The target is a bacterial thiamine-binding protein domain-containing protein.

Target sequence: MKVIVDLCVVPIDVGVSVSKYVAECQKVLQDAGLEHQLHAYGTNIEGEWDDVFAAIKRCHERVHALGAPRITTTIKVGTRTDREQSMQDKIDSVTESRP

Starting minibinder: SNEAEIAAREAELERLNKEMKREMRRYDRLLENDPGSPEFDEADERFQAARRAYESVMVALYLLKQ

Predicted structure:
């Protein structure tokens, strides 16, 4: 099942040097071969459900390995079955419904 | 994208981290003790707002250091 996800992994108790956590998550998504695009509040990701969620779990593992003792993550998930959907289609339709 | 903007964003992130942790602790207590209450709904909204503010600055810092 194809999925589009809006993801933000937020490390807790890590000080102000935070760019490495964002960079590590971007690297995980790139190494997984997933279509992804960073935006002002997180990352839009497109791929197969199991591949996307395995990559999200790996982001948590890598951020903890970098020394973050706690993480809070938001995940917004979209799927559809009536036609094929792309990140561009989802980005165009989501602007009015973003919580 | 310069050192002054990075320093300003880091100072802002430090303040936002303290706020996010305060709201998260209140959220966690109410989730455990009173999750059906109006107080929990307010704590959830406050925590989500604090987290989004933190997220925006965190992403901005990443982009400035590319």

All structures and mutation effects described here are computed predictions, not measurements.

## Mutant 1: K21N

On the binder's first helix, K21 forms a salt bridge with D13 in a target loop. With K21N, predicted target engagement is reduced relative to the starting design, which remains the running best. The asparagine still reaches target D13, but through a hydrogen bond. In this setting, a neutral amide seems an incomplete replacement for a pair of opposite charges.

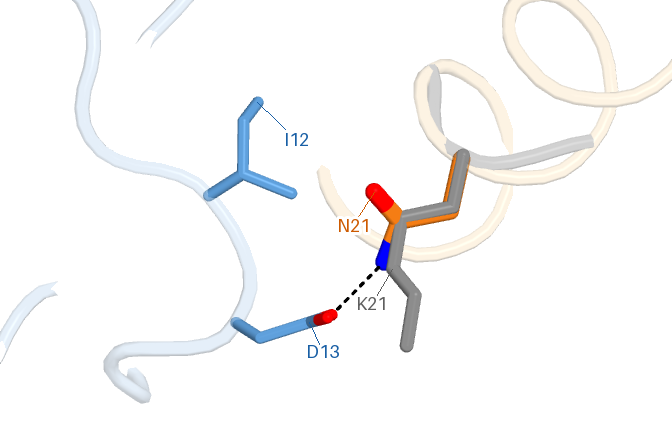
K21N beside target I12 and D13, with the old side chain in gray, the new one in orange and target residues in blue. Throughout, dashed lines are the polar contacts of just the one model drawn; the text goes by what most predictions agree on, which may be fewer bonds.

## Mutant 2: M24Q/V59Q

M24 on the binder's first helix rests against target I12, while V59 on the second meets target L38 and A40. Adding M24Q/V59Q should make binding far weaker, so neither mutation is kept. The mutant cannot be placed reliably on the target. Burying polar amides against nonpolar residues is a plausible cost, though either mutation could be responsible.

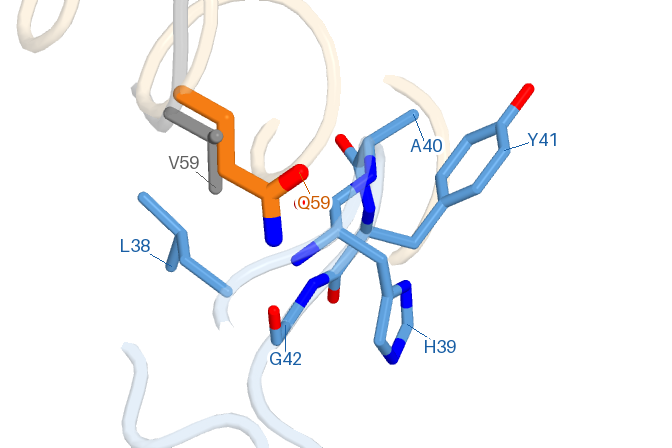
V59Q near target L38, A40 and Y41, with the mutant laid onto the earlier design's pose.

## Mutant 3: E10L

Binder E10, early in the first helix, lies against V16 in a target loop. E10L is likely a large setback, and the starting design stays. There is no dependable bound structure to explain why. Leucine might look like a natural partner for valine, but the result suggests that glutamate supplies something beyond nonpolar contact.

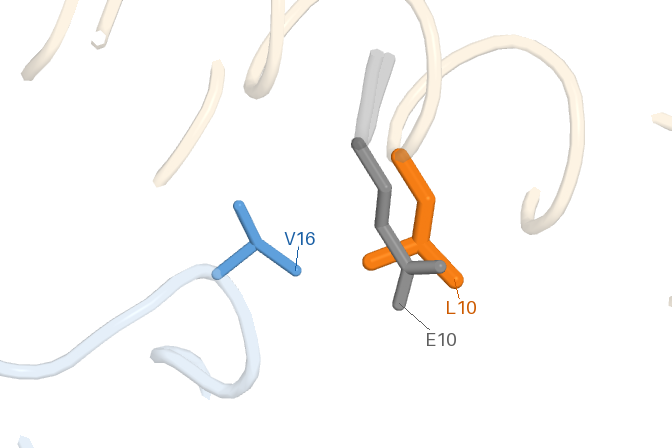
E10L next to target V16.

## Mutant 4: R51A/E55V

Both positions face target strands from the binder's second helix. R51 hydrogen-bonds to target T72 and touches T74, while E55 lies against target C8 and V10. The modelled grip of R51A/E55V tightens, making it the running best.

A51 now meets target V10, and V55 covers target C8, V10 and Y41, although binder L63 loses touch with target L38. Compact nonpolar side chains probably suit this hydrophobic patch better than long charged ones, but the gain cannot be assigned to either mutation alone.

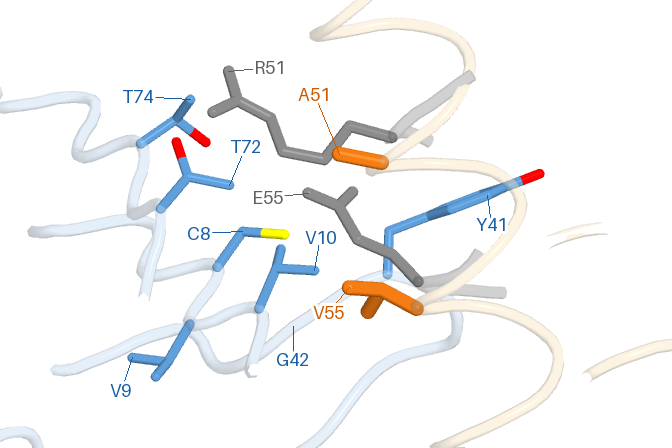
R51A/E55V with target C8, V10, Y41, T72 and T74.

## Mutant 5: L13K/V55I

L13 on the binder's first helix touches target V16 and V18, and V55 sits against target C8, V10 and Y41. In sum, L13K/V55I is a predicted setback and is dropped.

K13 retains only target V18, and I55 loses target C8. Other contacts shift too, with binder E10 and E14 both leaving target V16. A charge beside the loop valines may be unfavorable, or isoleucine may fit the strand surface poorly.

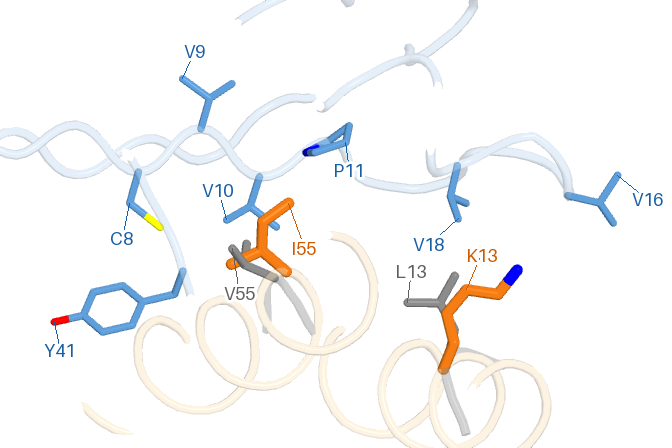
L13K/V55I with target C8, V10, V16, V18 and Y41.

## Mutant 6: Y54V

Binder Y54, on the second helix, leans on target V10. Y54V improves computed target engagement and joins R51A/E55V in the running best.

Valine keeps the same partner. Elsewhere, binder N17 gains a hydrogen bond to the backbone of target G15 and binder Q48 reaches target T74, while binder E14 and K21 lose some packing. Removing the bulky ring may let the helices settle more favorably against the target.

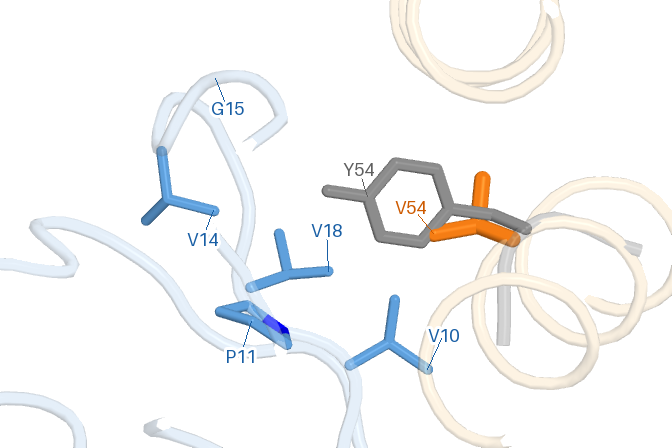
Y54V with target V10, P11, G15 and V18.

## Mutant 7: N17Q

On the binder's first helix, N17 hydrogen-bonds to the backbone of target G15. Adding N17Q should leave binding about the same, so N17 stays. Glutamine makes the same bond, while binder Q48 slips away from target T74. The loop apparently accepts an amide of either length.

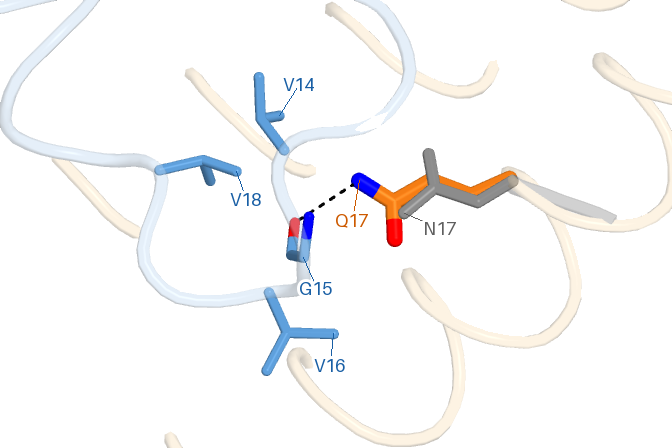
N17Q beside target V14, G15, V16 and V18.

## Mutant 8: K21N

Binder K21 still forms its salt bridge with target D13 in the R51A/Y54V/E55V background. Here K21N is likely a wash, and lysine is retained. Asparagine again substitutes a hydrogen bond, so the local contacts do not explain why the earlier penalty disappears. Perhaps the remodelled interface depends less on this charge pair.

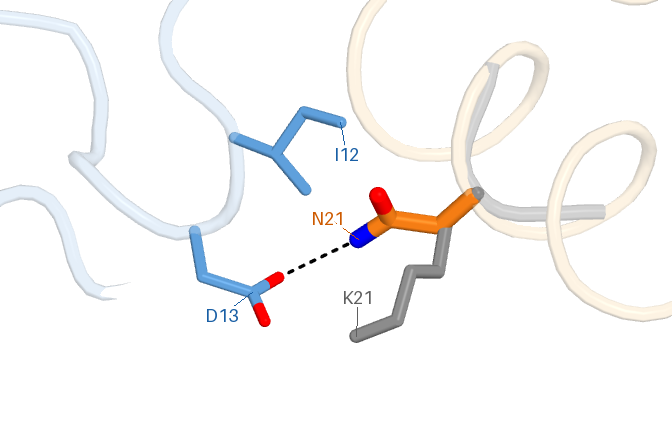
K21N near target I12 and D13.

## Mutant 9: M58Y/L61W

On the binder's second helix, M58 nestles among target P11, V18 and V22, while L61 only grazes target V16, V18 and S19. The predicted grip of M58Y/L61W loosens sharply, and the running best is unchanged.

Y58 touches target Y21 in place of methionine's partners, and W61 meets target S19. Binder L13 loses target V18, V54 loses target V10, and the N17 hydrogen bond disappears. One or both rings may be too large to let the binder seat as before.

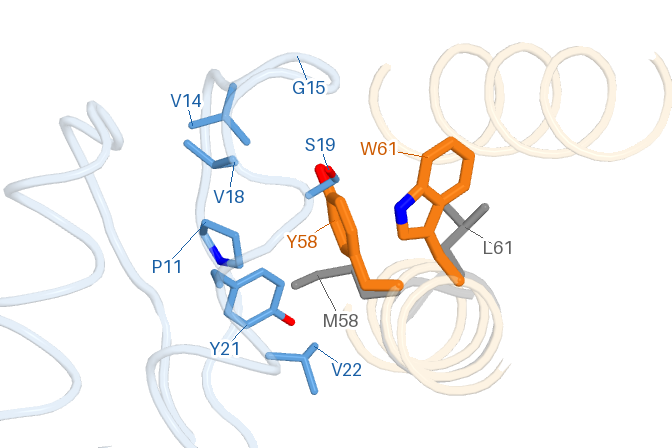
M58Y/L61W among target P11, V18, S19, Y21 and V22.

## Mutant 10: E10D/L13F

Binder E10 and L13 both touch target V16, and L13 also reaches target V18. Overall, E10D/L13F is a computed setback and is not carried forward.

D10 makes no consistent target contact, and F13 keeps only target V18. Binder N17, Q48 and V54 also lose contacts. Shortening one side chain while enlarging its neighbor probably disturbs the fit along the target loop.

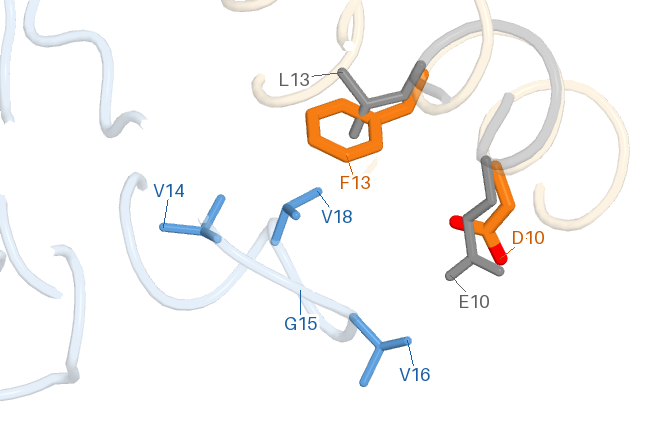
E10D/L13F beside target G15, V16 and V18.

## Mutant 11: M58I/Y62L

Binder M58 contacts target P11, V18 and V22. One turn along, Y62 spreads across target S19, V22, A23 and L38. With M58I/Y62L, predicted engagement falls far below that of the running best, which stays.

I58 touches target Y21 and V22, while L62 reaches only target V22. Binder L13, N17 and V54 lose contacts as well. These shorter, branched side chains seem unable to cover the same surface, though their separate effects are unknown.

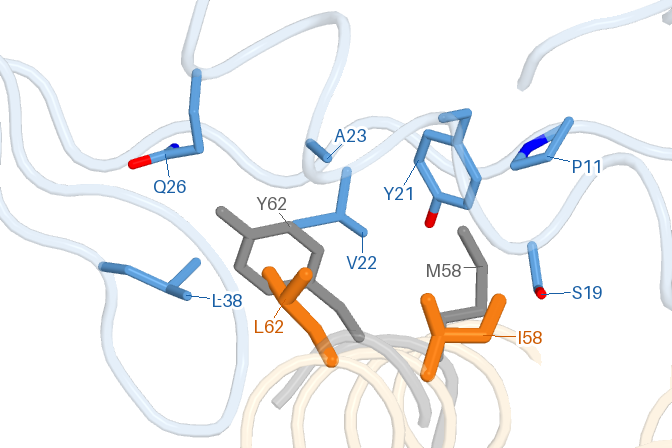
M58I/Y62L with target P11, S19, Y21, V22, A23 and L38.

## Mutant 12: L61I

Binder L61 sits at the fringe of the interface, just brushing target V16, V18 and S19. Adding L61I should make little difference to binding, and leucine stays. Isoleucine likewise skims target V16 and V18. With so little contact, a change in branching probably matters little.

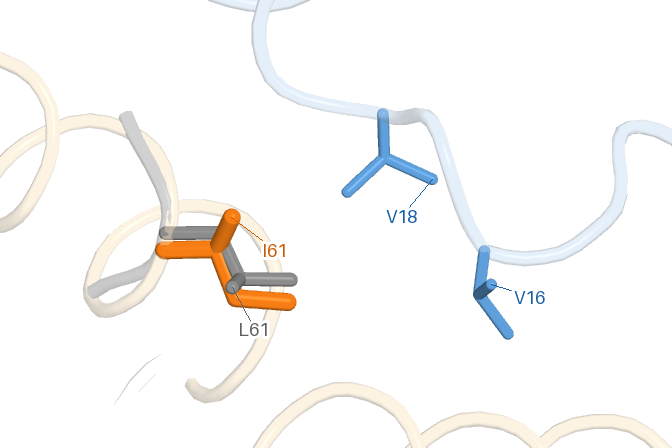
L61I near target V16 and V18.

## Mutant 13: Y62F

Binder Y62 lies across S19, V22 and A23 of a target helix and L38 of a target strand. Y62F is likely a wash, so tyrosine is retained. Phenylalanine preserves all these contacts, suggesting that the ring does the work and the hydroxyl is dispensable.

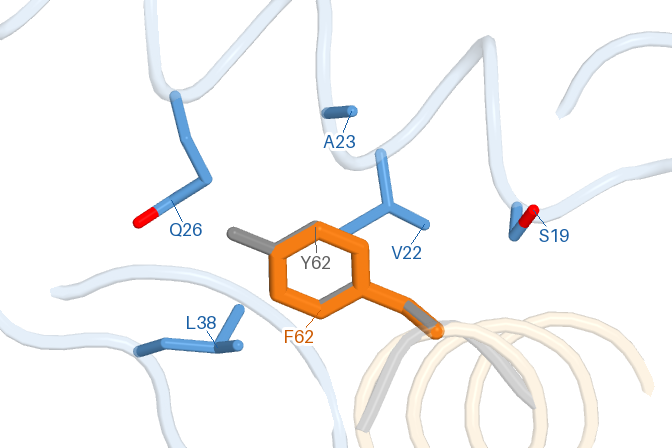
Y62F against target S19, V22, A23 and L38.

## Mutant 14: E10D

Binder E10 rests on target V16, and this time it changes alone. The modelled grip of E10D loosens, so glutamate stays. Aspartate still touches target V16, leaving no obvious explanation in the contacts. Taken with E10L, this suggests that both glutamate's length and its charged tip matter.

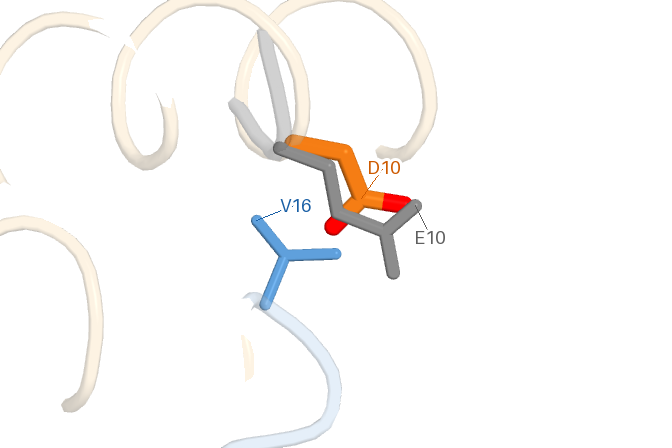
E10D next to target V16.

## Mutant 15: M58L

Binder M58 reaches between target P11, V18 and V22. M58L amounts to a large predicted setback and is discarded.

Leucine keeps target P11 and V18 but misses V22. On the other helix, binder E10 and L13 lose target V16, and N17 loses its bond to target G15. Methionine's long, flexible, unbranched shape appears important, an inference that also fits the paired mutants containing M58Y and M58I.

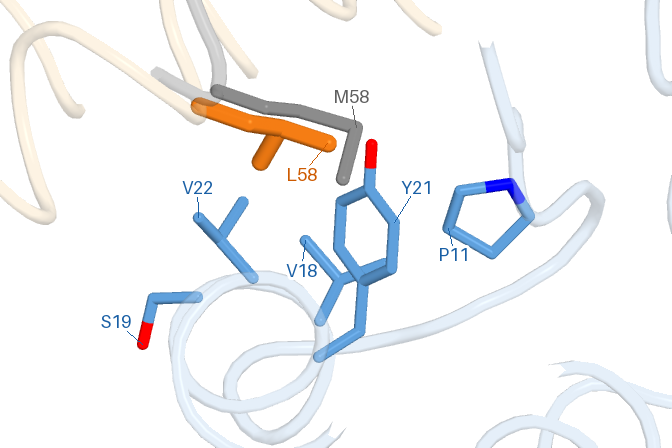
M58L among target P11, V18 and V22.

## Mutant 16: V55H

In the running best, binder V55 touches target C8 and Y41. V55H improves predicted target engagement and is carried forward.

Histidine contacts target C8, V10, Y41 and G42 and hydrogen-bonds to the backbone of target A40. Binder S56 gains a backbone-to-backbone hydrogen bond with that same alanine, and both S56 and V59 now rest against it. A ring bearing polar nitrogens probably suits this spot because it can cover nonpolar surface while satisfying the target backbone.

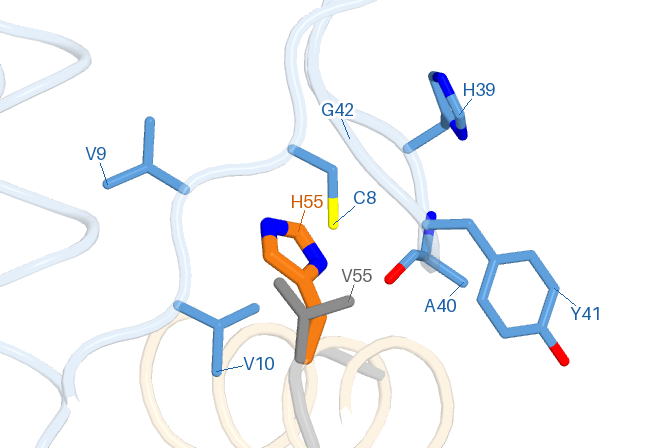
V55H with target C8, V10, A40, Y41 and G42.

## Mutant 17: F47H

F47, on the binder's second helix, sits against target I12 and T72. Adding F47H should make binding weaker, so phenylalanine stays.

Histidine hydrogen-bonds to target T72 but gives up I12. Binder M24 also loses target I12, and M20 shifts there from target V10. The new bond apparently fails to repay the disturbed hydrophobic packing.

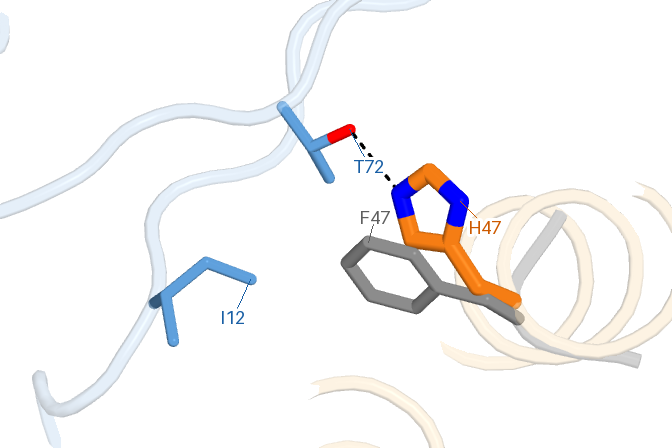
F47H beside target I12 and T72.

## The overall best design

The best design is mutant 16, which carries R51A/Y54V/E55H relative to the start. It is predicted to bind far better than the starting design, and its interface is modelled with confidence.

Final sequence: SNEAEIAAREAELERLNKEMKREMRRYDRLLENDPGSPEFDEADERFQAAARAVHSVMVALYLLKQ

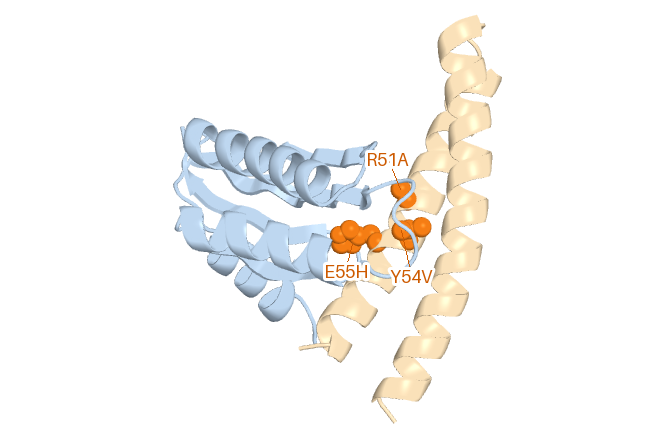
The whole final complex, with the target in pale blue, the binder in pale orange and the side chains that differ from the start as orange spheres.

## What this target wants from a binder

On the binder's second helix, the predictions favor methionine at 58, reaching target P11, V18 and V22, and an aromatic ring at 62, where tyrosine and phenylalanine serve about equally. They favor histidine at 55, combining packing with a hydrogen bond to the backbone of target A40. Compact nonpolar residues at 51 and 54 suit target V10, although alanine at 51 is supported only as part of a pair. Phenylalanine is preferred to histidine at 47, beside target I12.

On the first helix, the favored design holds the target's loops with glutamate at 10, leucine at 13 and an amide at 17. It also retains M20 and M24 against target V10 and I12, and salt bridges from K21 and D28 to target D13 and R70. How much K21 matters depends on the rest of the binder.

The predictions argue most strongly against leucine at binder position 58 or 10, and they also disfavor shortening E10 to aspartate. Paired mutants add more tentative warnings against rings or branching at 58, charge or bulk at 13, and glutamine at 24 or 59. A new polar group appears most useful where it adds a hydrogen bond while preserving the nonpolar packing around it.